# Side-chain replacements in a minibinder against a Fusobacterium TlpA protein

The surface this binder covers on its target, a TlpA family protein disulfide reductase from Fusobacterium, is a largely aromatic patch of strands and loops with polar residues at its rim. The binder, 86 residues long, lays helix 4 across the patch and brings helix 1 to its edge. All structures and binding outcomes here come from computation, not measurement.

Target sequence: MKKLIGILLLSLSFFTFAATQKAPDFKALDQYSVEQSIEKYRGKFIILSFWATWCPACQSELGGFNNLYKKYGENEKEIVFLGVTAEDKDIVEKFLKDNGYSFPSVVSEEAMRKYFIRAFPTTFIIDKNGNVANYIMGAVPEKTLDQYIQSDLLRKTF

Starting binder: SMEEIDRIIDEIMNAPPEERERLLRELEEAVREALGGNVSPEVEEILRELREQLAKMKREAAEGGESPESRNAMFLIFMKLFNALQ

Modelled complex:
Amino acid sequence: MKKLIGILLLSLSFFTFAATQKAPDFKALDQYSVEQSIEKYRGKFIILSFWATWCPACQSELGGFNNLYKKYGENEKEIVFLGVTAEDKDIVEKFLKDNGYSFPSVVSEEAMRKYFIRAFPTTFIIDKNGNVANYIMGAVPEKTLDQYIQSDLLRKTF
Amino acid sequence: SMEEIDRIIDEIMNAPPEERERLLRELEEAVREALGGNVSPEVEEILRELREQLAKMKREAAEGGESPESRNAMFLIFMKLFNALQ
């Protein structure tokens, strides 16, 4: 009897703890002049990448990020891909165009501060309720991110 | 100052577990000073969460090593604290 009660309490505590950190919101125009925000995508998972054009590790990751953006429906389905930088808008737009990257990206120093960014790249995973489910510092290989989406994000809907 | 708070947070993130209790006390003092002694219930709760998280990680270190999940949780509590002080 006591062990059964203890198991139930531990389960409730673990679940509650995992759901406590709200992702900071921000609003900014992307390179298509479309307003982007975290709240805009409530009900969807957001893969949020903080990056810079001069960052070699970012450059190694962004092709895969863009491929997955296209694979998962260009933000029209359950998984949203959004980039954030703090560089001049013209530099960022030229970089995205020159590399053929179409995922939406915004310039926001506010988001850099609110997400406590300490290194590039840093990727946040935001769940359907707007909470930070995870984050990764450093480049994330395309296969690794895709496996996480398939096995951890999409399967959780069941 | 927020610069001092930011520096102490970096020290905690890079410190071995045995140093974190001292650094946490330094952080709590810097936070209270930055707020003029008027610490809101929200900030007090965040500091309590941080204390509990660091205590958990100290136990993990004694039991075979801190998990990546616990380090992520510590980072997210710091992010929450930093935003509450802005």
């Amino acid at each position: 009897m006591k062990k059964l009660i203890g198991i139930l309490l531990l389960s409730l505590s673990f679940f509650t703890f995992a759901a406590t950190q709200k992702a900071p919101d921000f609003k900014a125009l992307d390179q298509y002049s479309v307003e982007q925000s975290i709240e805009k995508y409530r009900g969807k998972f957001i893969i949020l990448s903080f990056w810079a054009t001069w960052c070699p590790a970012c450059q190694s990751e962004l092709g895969g990020f863009n491929n997955l953006y296209k694979k998962y429906g260009e933000n029209e389905k359950e998984i949203v891909f959004l980039g954030v930088t703090a560089e001049d808008k013209d530099i960022v737009e030229k970089f995205l165009k020159d590399n053929g990257y179409s995922f939406p990206s915004v310039v926001s120093e506010e988001a850099m501060r609110k997400y406590f960014i300490r290194a590039f790249p840093t990727t946040f995973i935001i769940d359907k309720n707007g909470n930070v489910a995870n984050y990764i510092m450093g480049a994330v290989p395309e296969k690794t991110l895709d496996q996480y989406i398939q096995s951890d994000l999409l399967r959780k809907t069941f | 100052s927020m610069e001092e708070i930011d520096r102490i947070i970096d020290e905690i993130m890079n410190a071995p577990p045995e140093e974190r209790e001292r650094l946490l006390r330094e952080l709590e003092e810097a936070v209270r000073e930055a707020l003029g002694g008027n610490v809101s219930p929200e900030v007090e709760e965040i500091l309590r969460e941080l204390r509990e998280q660091l205590a958990k990680m100290k136990r993990e270190a004694a039991e075979g090593g801190e998990s990546p999940e616990s380090r992520n949780a510590m980072f997210l509590i710091f992010m929450k604290l930093f935003n509450a002080l802005q």

At the outset, binder residues F75, L76, F78, M79 and F82 cover target residues including F116, F124 and Y135. The binder's N72 and N83 make hydrogen bonds, and its D6 and D10 form salt bridges with target R118. Each variant is built from and compared with the current lead, initially the starting binder.

## 1. M79F

M79F leaves predicted affinity about the same. Midway along helix 4, the methionine rests against target Q21, Y115, F116 and F124. The phenylalanine gives up F116 but reaches P24 and V132. The pose shifts, parting binder L76 from target V132 and loosening binder N83 from target K114, so gains and losses may cancel. The starting binder remains the lead.

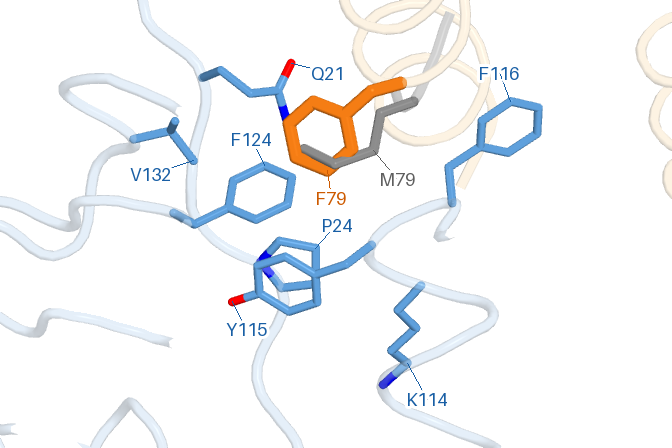
M79F beside target Q21, P24, Y115, F116, F124 and V132, with the old side chain gray, the new one orange and target residues blue. Dashes in these pictures mark polar contacts in a single prediction; the discussion ignores those that don't recur across predictions.

## 2. F75M + M79F

With F75M + M79F, predicted affinity rises sharply. Binder F79 makes the same contacts as before. One turn away, position 75 keeps target Y135 but trades F116 and F124 for R118 and M137, while binder M13 also meets R118.

Since M79F alone was neutral, F75M makes the difference in this background. A flexible methionine may fit beside the new ring more easily than another phenylalanine does. This variant becomes the current lead.

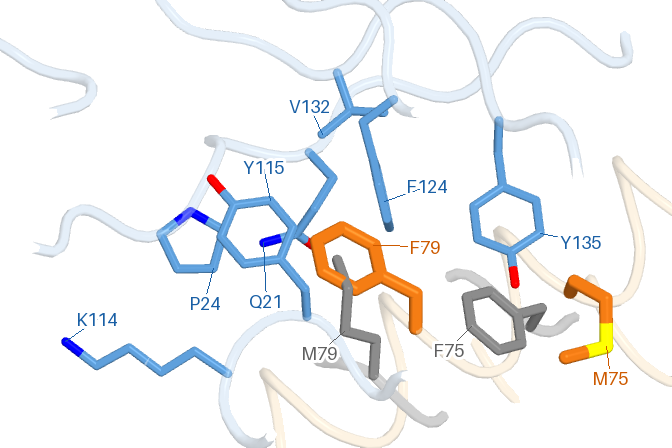
F75M + M79F with target Q21, P24, Y115, F124, V132 and Y135.

## 3. D6Q + F79M

D6Q + F79M is strongly disfavored by the calculation. On helix 1, the neutral glutamine loses the salt bridge to target R118 and only grazes that residue and F116. Methionine at 79 regains target F116 but releases P24 and V132, and binder M75 leaves target M137. Either the lost charge or the lost ring could be responsible, and neither replacement is kept.

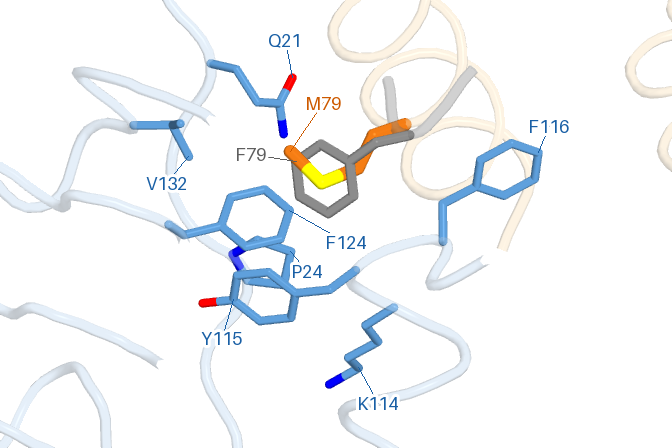
F79M among target Q21, P24, Y115, F116, F124 and V132.

## 4. N72I + F78L

N72I + F78L is predicted to weaken binding greatly. No reliable pose emerges, so only the old contacts offer clues. In the current lead, binder N72 hydrogen-bonds to the backbone of target M137, which an isoleucine side chain cannot do. Binder F78 leans on target F116, where leucine would offer less surface. The two effects cannot be separated, and the lead stands.

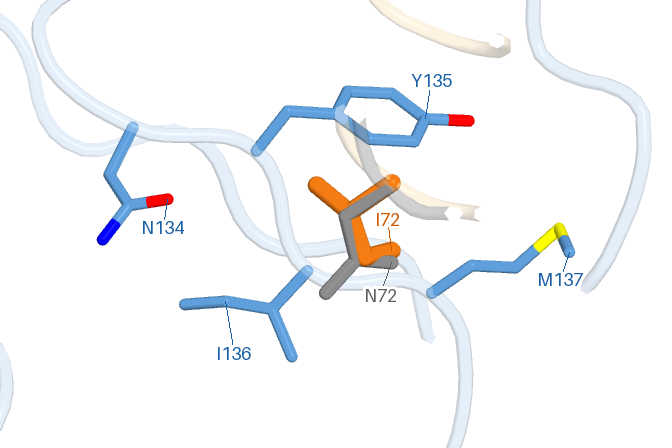
N72I laid onto the earlier design's pose, beside target N134, Y135, I136 and M137.

## 5. E69F + R71K

Predicted affinity falls steeply with E69F + R71K, and the calculation cannot settle on a bound arrangement. Both positions lie near the start of helix 4, and neither holds a steady target contact in the current lead. The contacts therefore do not explain the result. Both replacements are dropped.

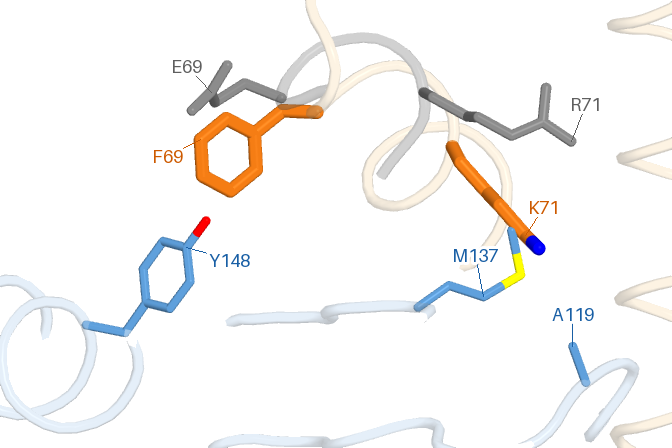
E69F + R71K superimposed on the earlier design's pose, with target A119, M137 and Y148.

## 6. D10E + M75F

The calculation heavily disfavors D10E + M75F. The longer acid at binder position 10 preserves the salt bridge to target R118. Phenylalanine at 75 still meets target Y135 and M137 but loses the methionine's contact with R118. This agrees with the preference for M75 beside F79 in variant 2, although D10E may contribute. The lead is unchanged.

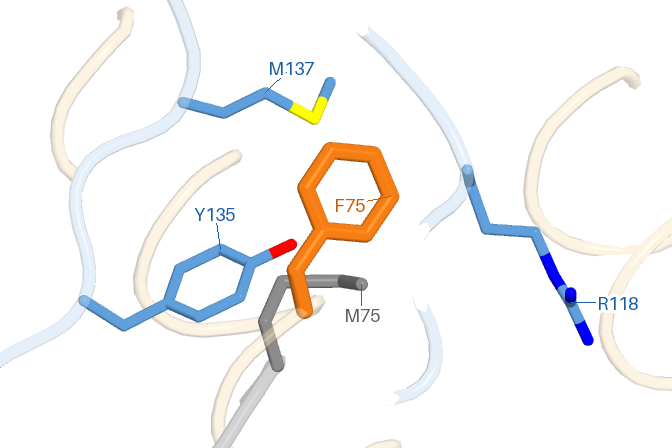
M75F next to target R118, Y135 and M137.

## 7. N72R

N72R alone is predicted to weaken binding severely, leaving no dependable pose. The binder's asparagine offers a short, neutral amide to the backbone of target M137. Arginine can also donate hydrogen bonds, but it is long and charged, and probably cannot fit so close to the strand. N72 stays.

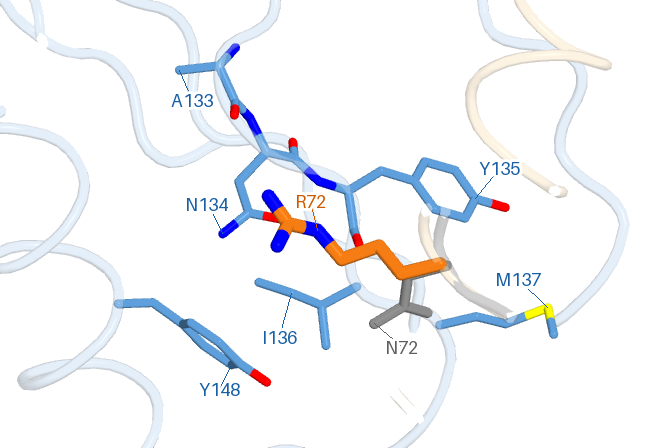
N72R placed on the earlier design's pose, near target N134, Y135, I136, M137 and Y148.

## 8. F82M

F82M is favored by the calculation. Near the end of helix 4, both the old and new side chains lie against target F116, but their surroundings differ. Binder Q86 now reaches F116, F78 leaves it, and I9 moves from F116 to R118. Binder N83 loses its hydrogen bond to the backbone of target K114. The more pliable methionine may let the helices settle better around this loop. F82M joins the current lead.

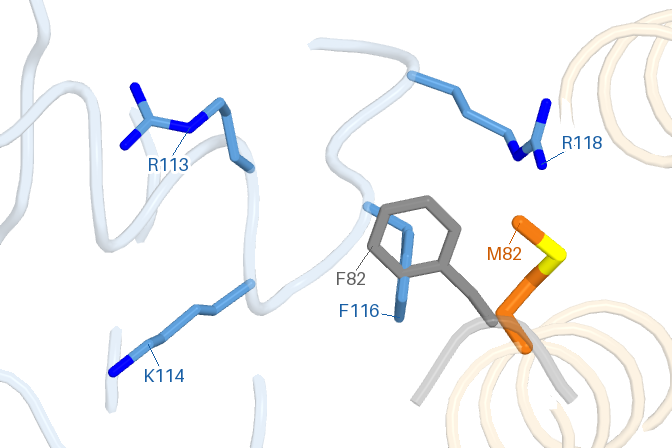
F82M with target R113, K114, F116 and R118.

## 9. M13E + N83M

Predicted affinity rises with M13E + N83M. On helix 1, glutamate only brushes target R118 and M137, against which the methionine was packed. At binder position 83, methionine extends the asparagine's contact with target Q21 to P24 and F116, nonpolar surfaces that suit its side chain. New hydrogen bonds also link binder D6 to target R118, through backbone, and binder E69 to target Y148.

The added packing is a plausible cause, but neither replacement is tested alone. Both are carried forward.

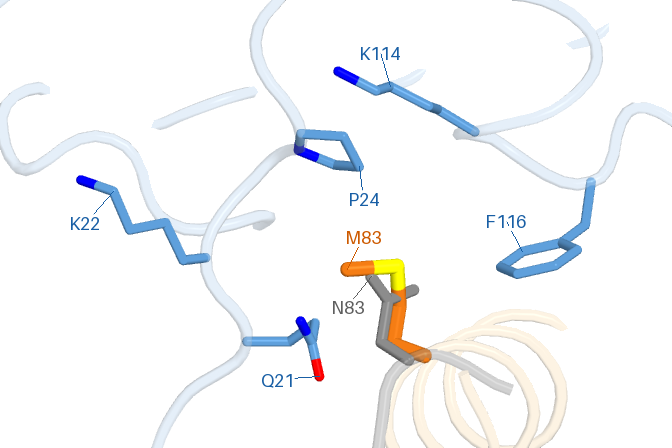
N83M beside target Q21, K22, P24, K114 and F116.

## 10. E49S + N72E

E49S + N72E brings a large fall in predicted affinity, with no trustworthy pose. Binder E49, on helix 3, has only a glancing contact with target A18. N72 has more to lose, since it nestles against target Y135 and I136 while bonding to the M137 backbone. Glutamate is longer, charged and lacks the amide's donor group. That makes N72E the likelier cause, though it is not isolated. The lead stands.

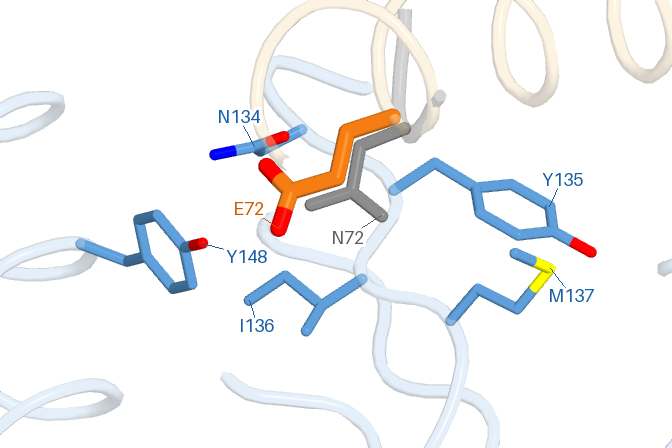
N72E overlaid on the earlier design's pose, with target N134, Y135, I136, M137 and Y148.

## 11. D10V

Predicted affinity holds roughly level with D10V. Valine replaces the salt bridge to target R118 with simple packing, while binder D6 loses its backbone hydrogen bond to R118 and I9 loses contact with it. Arginine has a nonpolar stem as well as a charged tip, so packing may compensate for the lost ion pair. The current lead keeps D10.

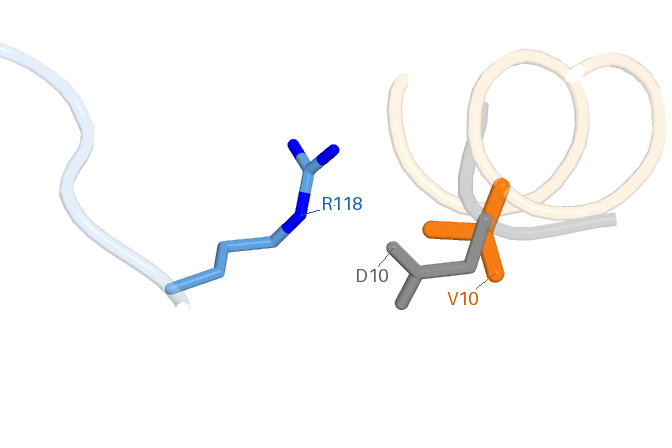
D10V against target R118.

## 12. P68I + M82I

P68I + M82I is predicted to weaken binding substantially. Binder P68 has no steady target contact, and isoleucine there just skims target Y148. I82 still meets target F116, but the backbone hydrogen bond from binder D6 to R118, the I9 contact with R118 and the E69 bond to Y148 all disappear. Removing a proline from the start of helix 4, or adding a branched side chain near its end, could alter how the helix sits. Neither is adopted.

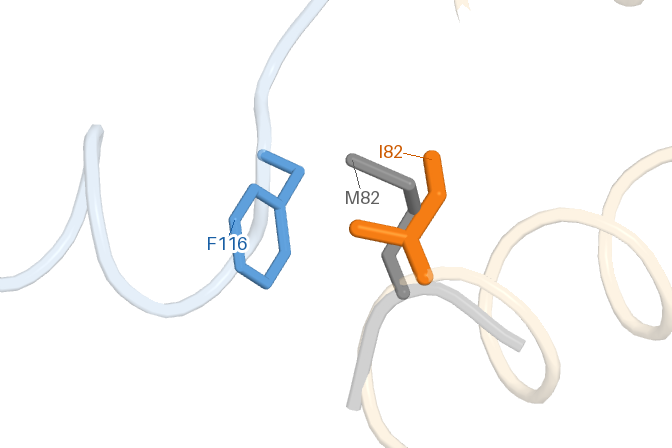
M82I against target F116.

## 13. D6E + V39P

The calculation disfavors D6E + V39P by a wide margin. Binder D6 holds target R118 through a salt bridge and a backbone hydrogen bond, whereas E6 finds no steady partner despite having the same charge. Binder I9 also leaves R118, and E69 loses its bond to target Y148. Side-chain length may matter at position 6. However, proline at 39, in a loop with no steady target contact, could disturb the binder's fold. The lead is retained.

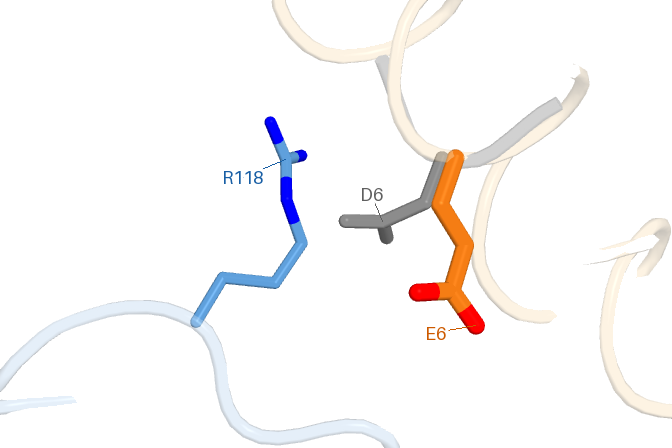
D6E near target R118.

## 14. N72R + M83N

With N72R + M83N, predicted affinity falls a long way and the pose is unresolved. The replacements remove the binder's amide at the target M137 backbone and the methionine that covers target Q21, P24 and F116. N72R was already strongly disfavored alone, so this variant says little about position 83. Both are set aside.

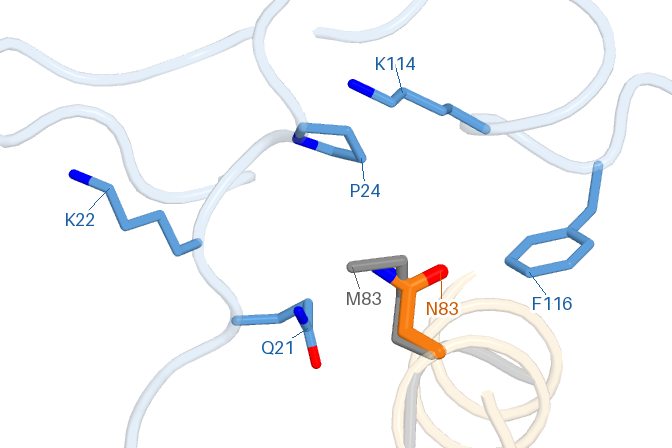
M83N mapped onto the earlier design's pose, with target Q21, K22, P24, K114 and F116.

## 15. D10M + E45R

D10M + E45R is predicted neither to strengthen nor to weaken binding appreciably. Like valine, methionine at 10 exchanges the salt bridge for packing against target R118, with the same losses at binder D6 and I9. On helix 3, glutamate at 45 grazes target F17, and arginine grazes F17 and A19. Such light contact may explain why reversing the charge is tolerated. The lead does not change.

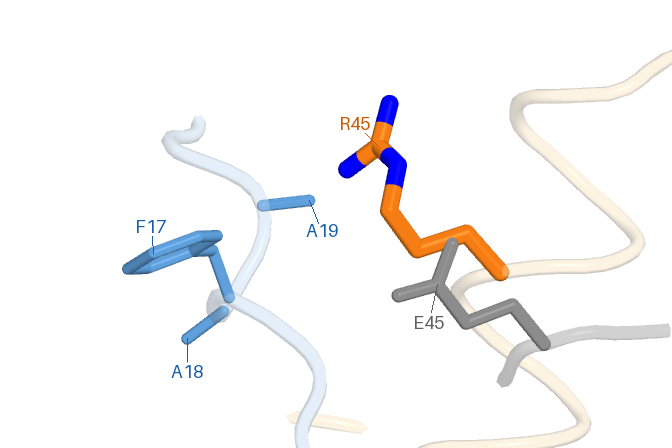
E45R near target F17, A18 and A19.

## 16. E69S

E69S is strongly disfavored by the calculation, which finds no convincing pose. In the current lead, binder E69 lies against target Y148 and hydrogen-bonds to it. Serine is probably too short to do the same. Variant 5 also replaced E69 and lost its pose before that contact had appeared, so the glutamate may have a further role. E69 stays.

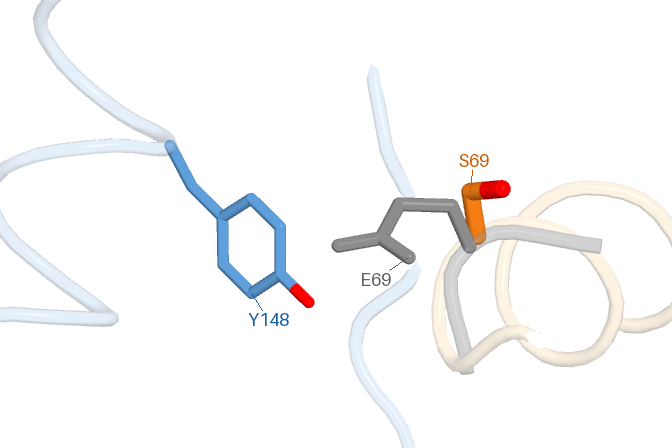
E69S set onto the earlier design's pose, beside target Y148.

## What this target wants from a binder

The best design is variant 9, which carries M13E + F75M + M79F + F82M + N83M. Its predicted affinity is far above that of the starting binder, and its interface is modelled with confidence.

Final binder: SMEEIDRIIDEIENAPPEERERLLRELEEAVREALGGNVSPEVEEILRELREQLAKMKREAAEGGESPESRNAMMLIFFKLMMALQ

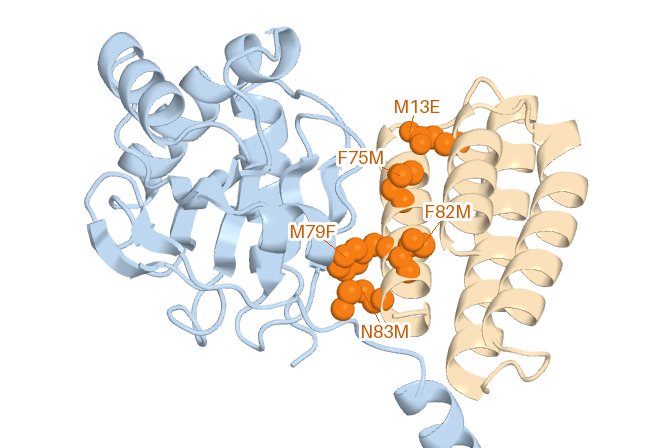
The final complex, with the target pale blue, the binder pale orange and side chains that differ from the start as orange spheres.

The predictions favor a nonpolar face on helix 4, with one central ring flanked by flexible side chains. Binder F79 spans target Q21, P24, Y115, F116, F124, V132 and Y135, supported by L76 and K80. Methionine is preferred to phenylalanine at 75, against target Y135 and M137, and at 82, against F116. M83 extends this face, though its predicted gain came together with M13E.

At the polar edges, the predictions favor a short, neutral amide at 72 for the target M137 backbone and glutamate at 69 for Y148. Aspartate at 6 appears to suit target R118, although it was only ever replaced alongside another residue. Position 10 is more permissive and tolerates nonpolar side chains.

The calculations argue against replacing N72, shortening E69 or crowding phenylalanines into both 75 and 79. They also caution against assuming that a residue of the same charge will keep the same contacts.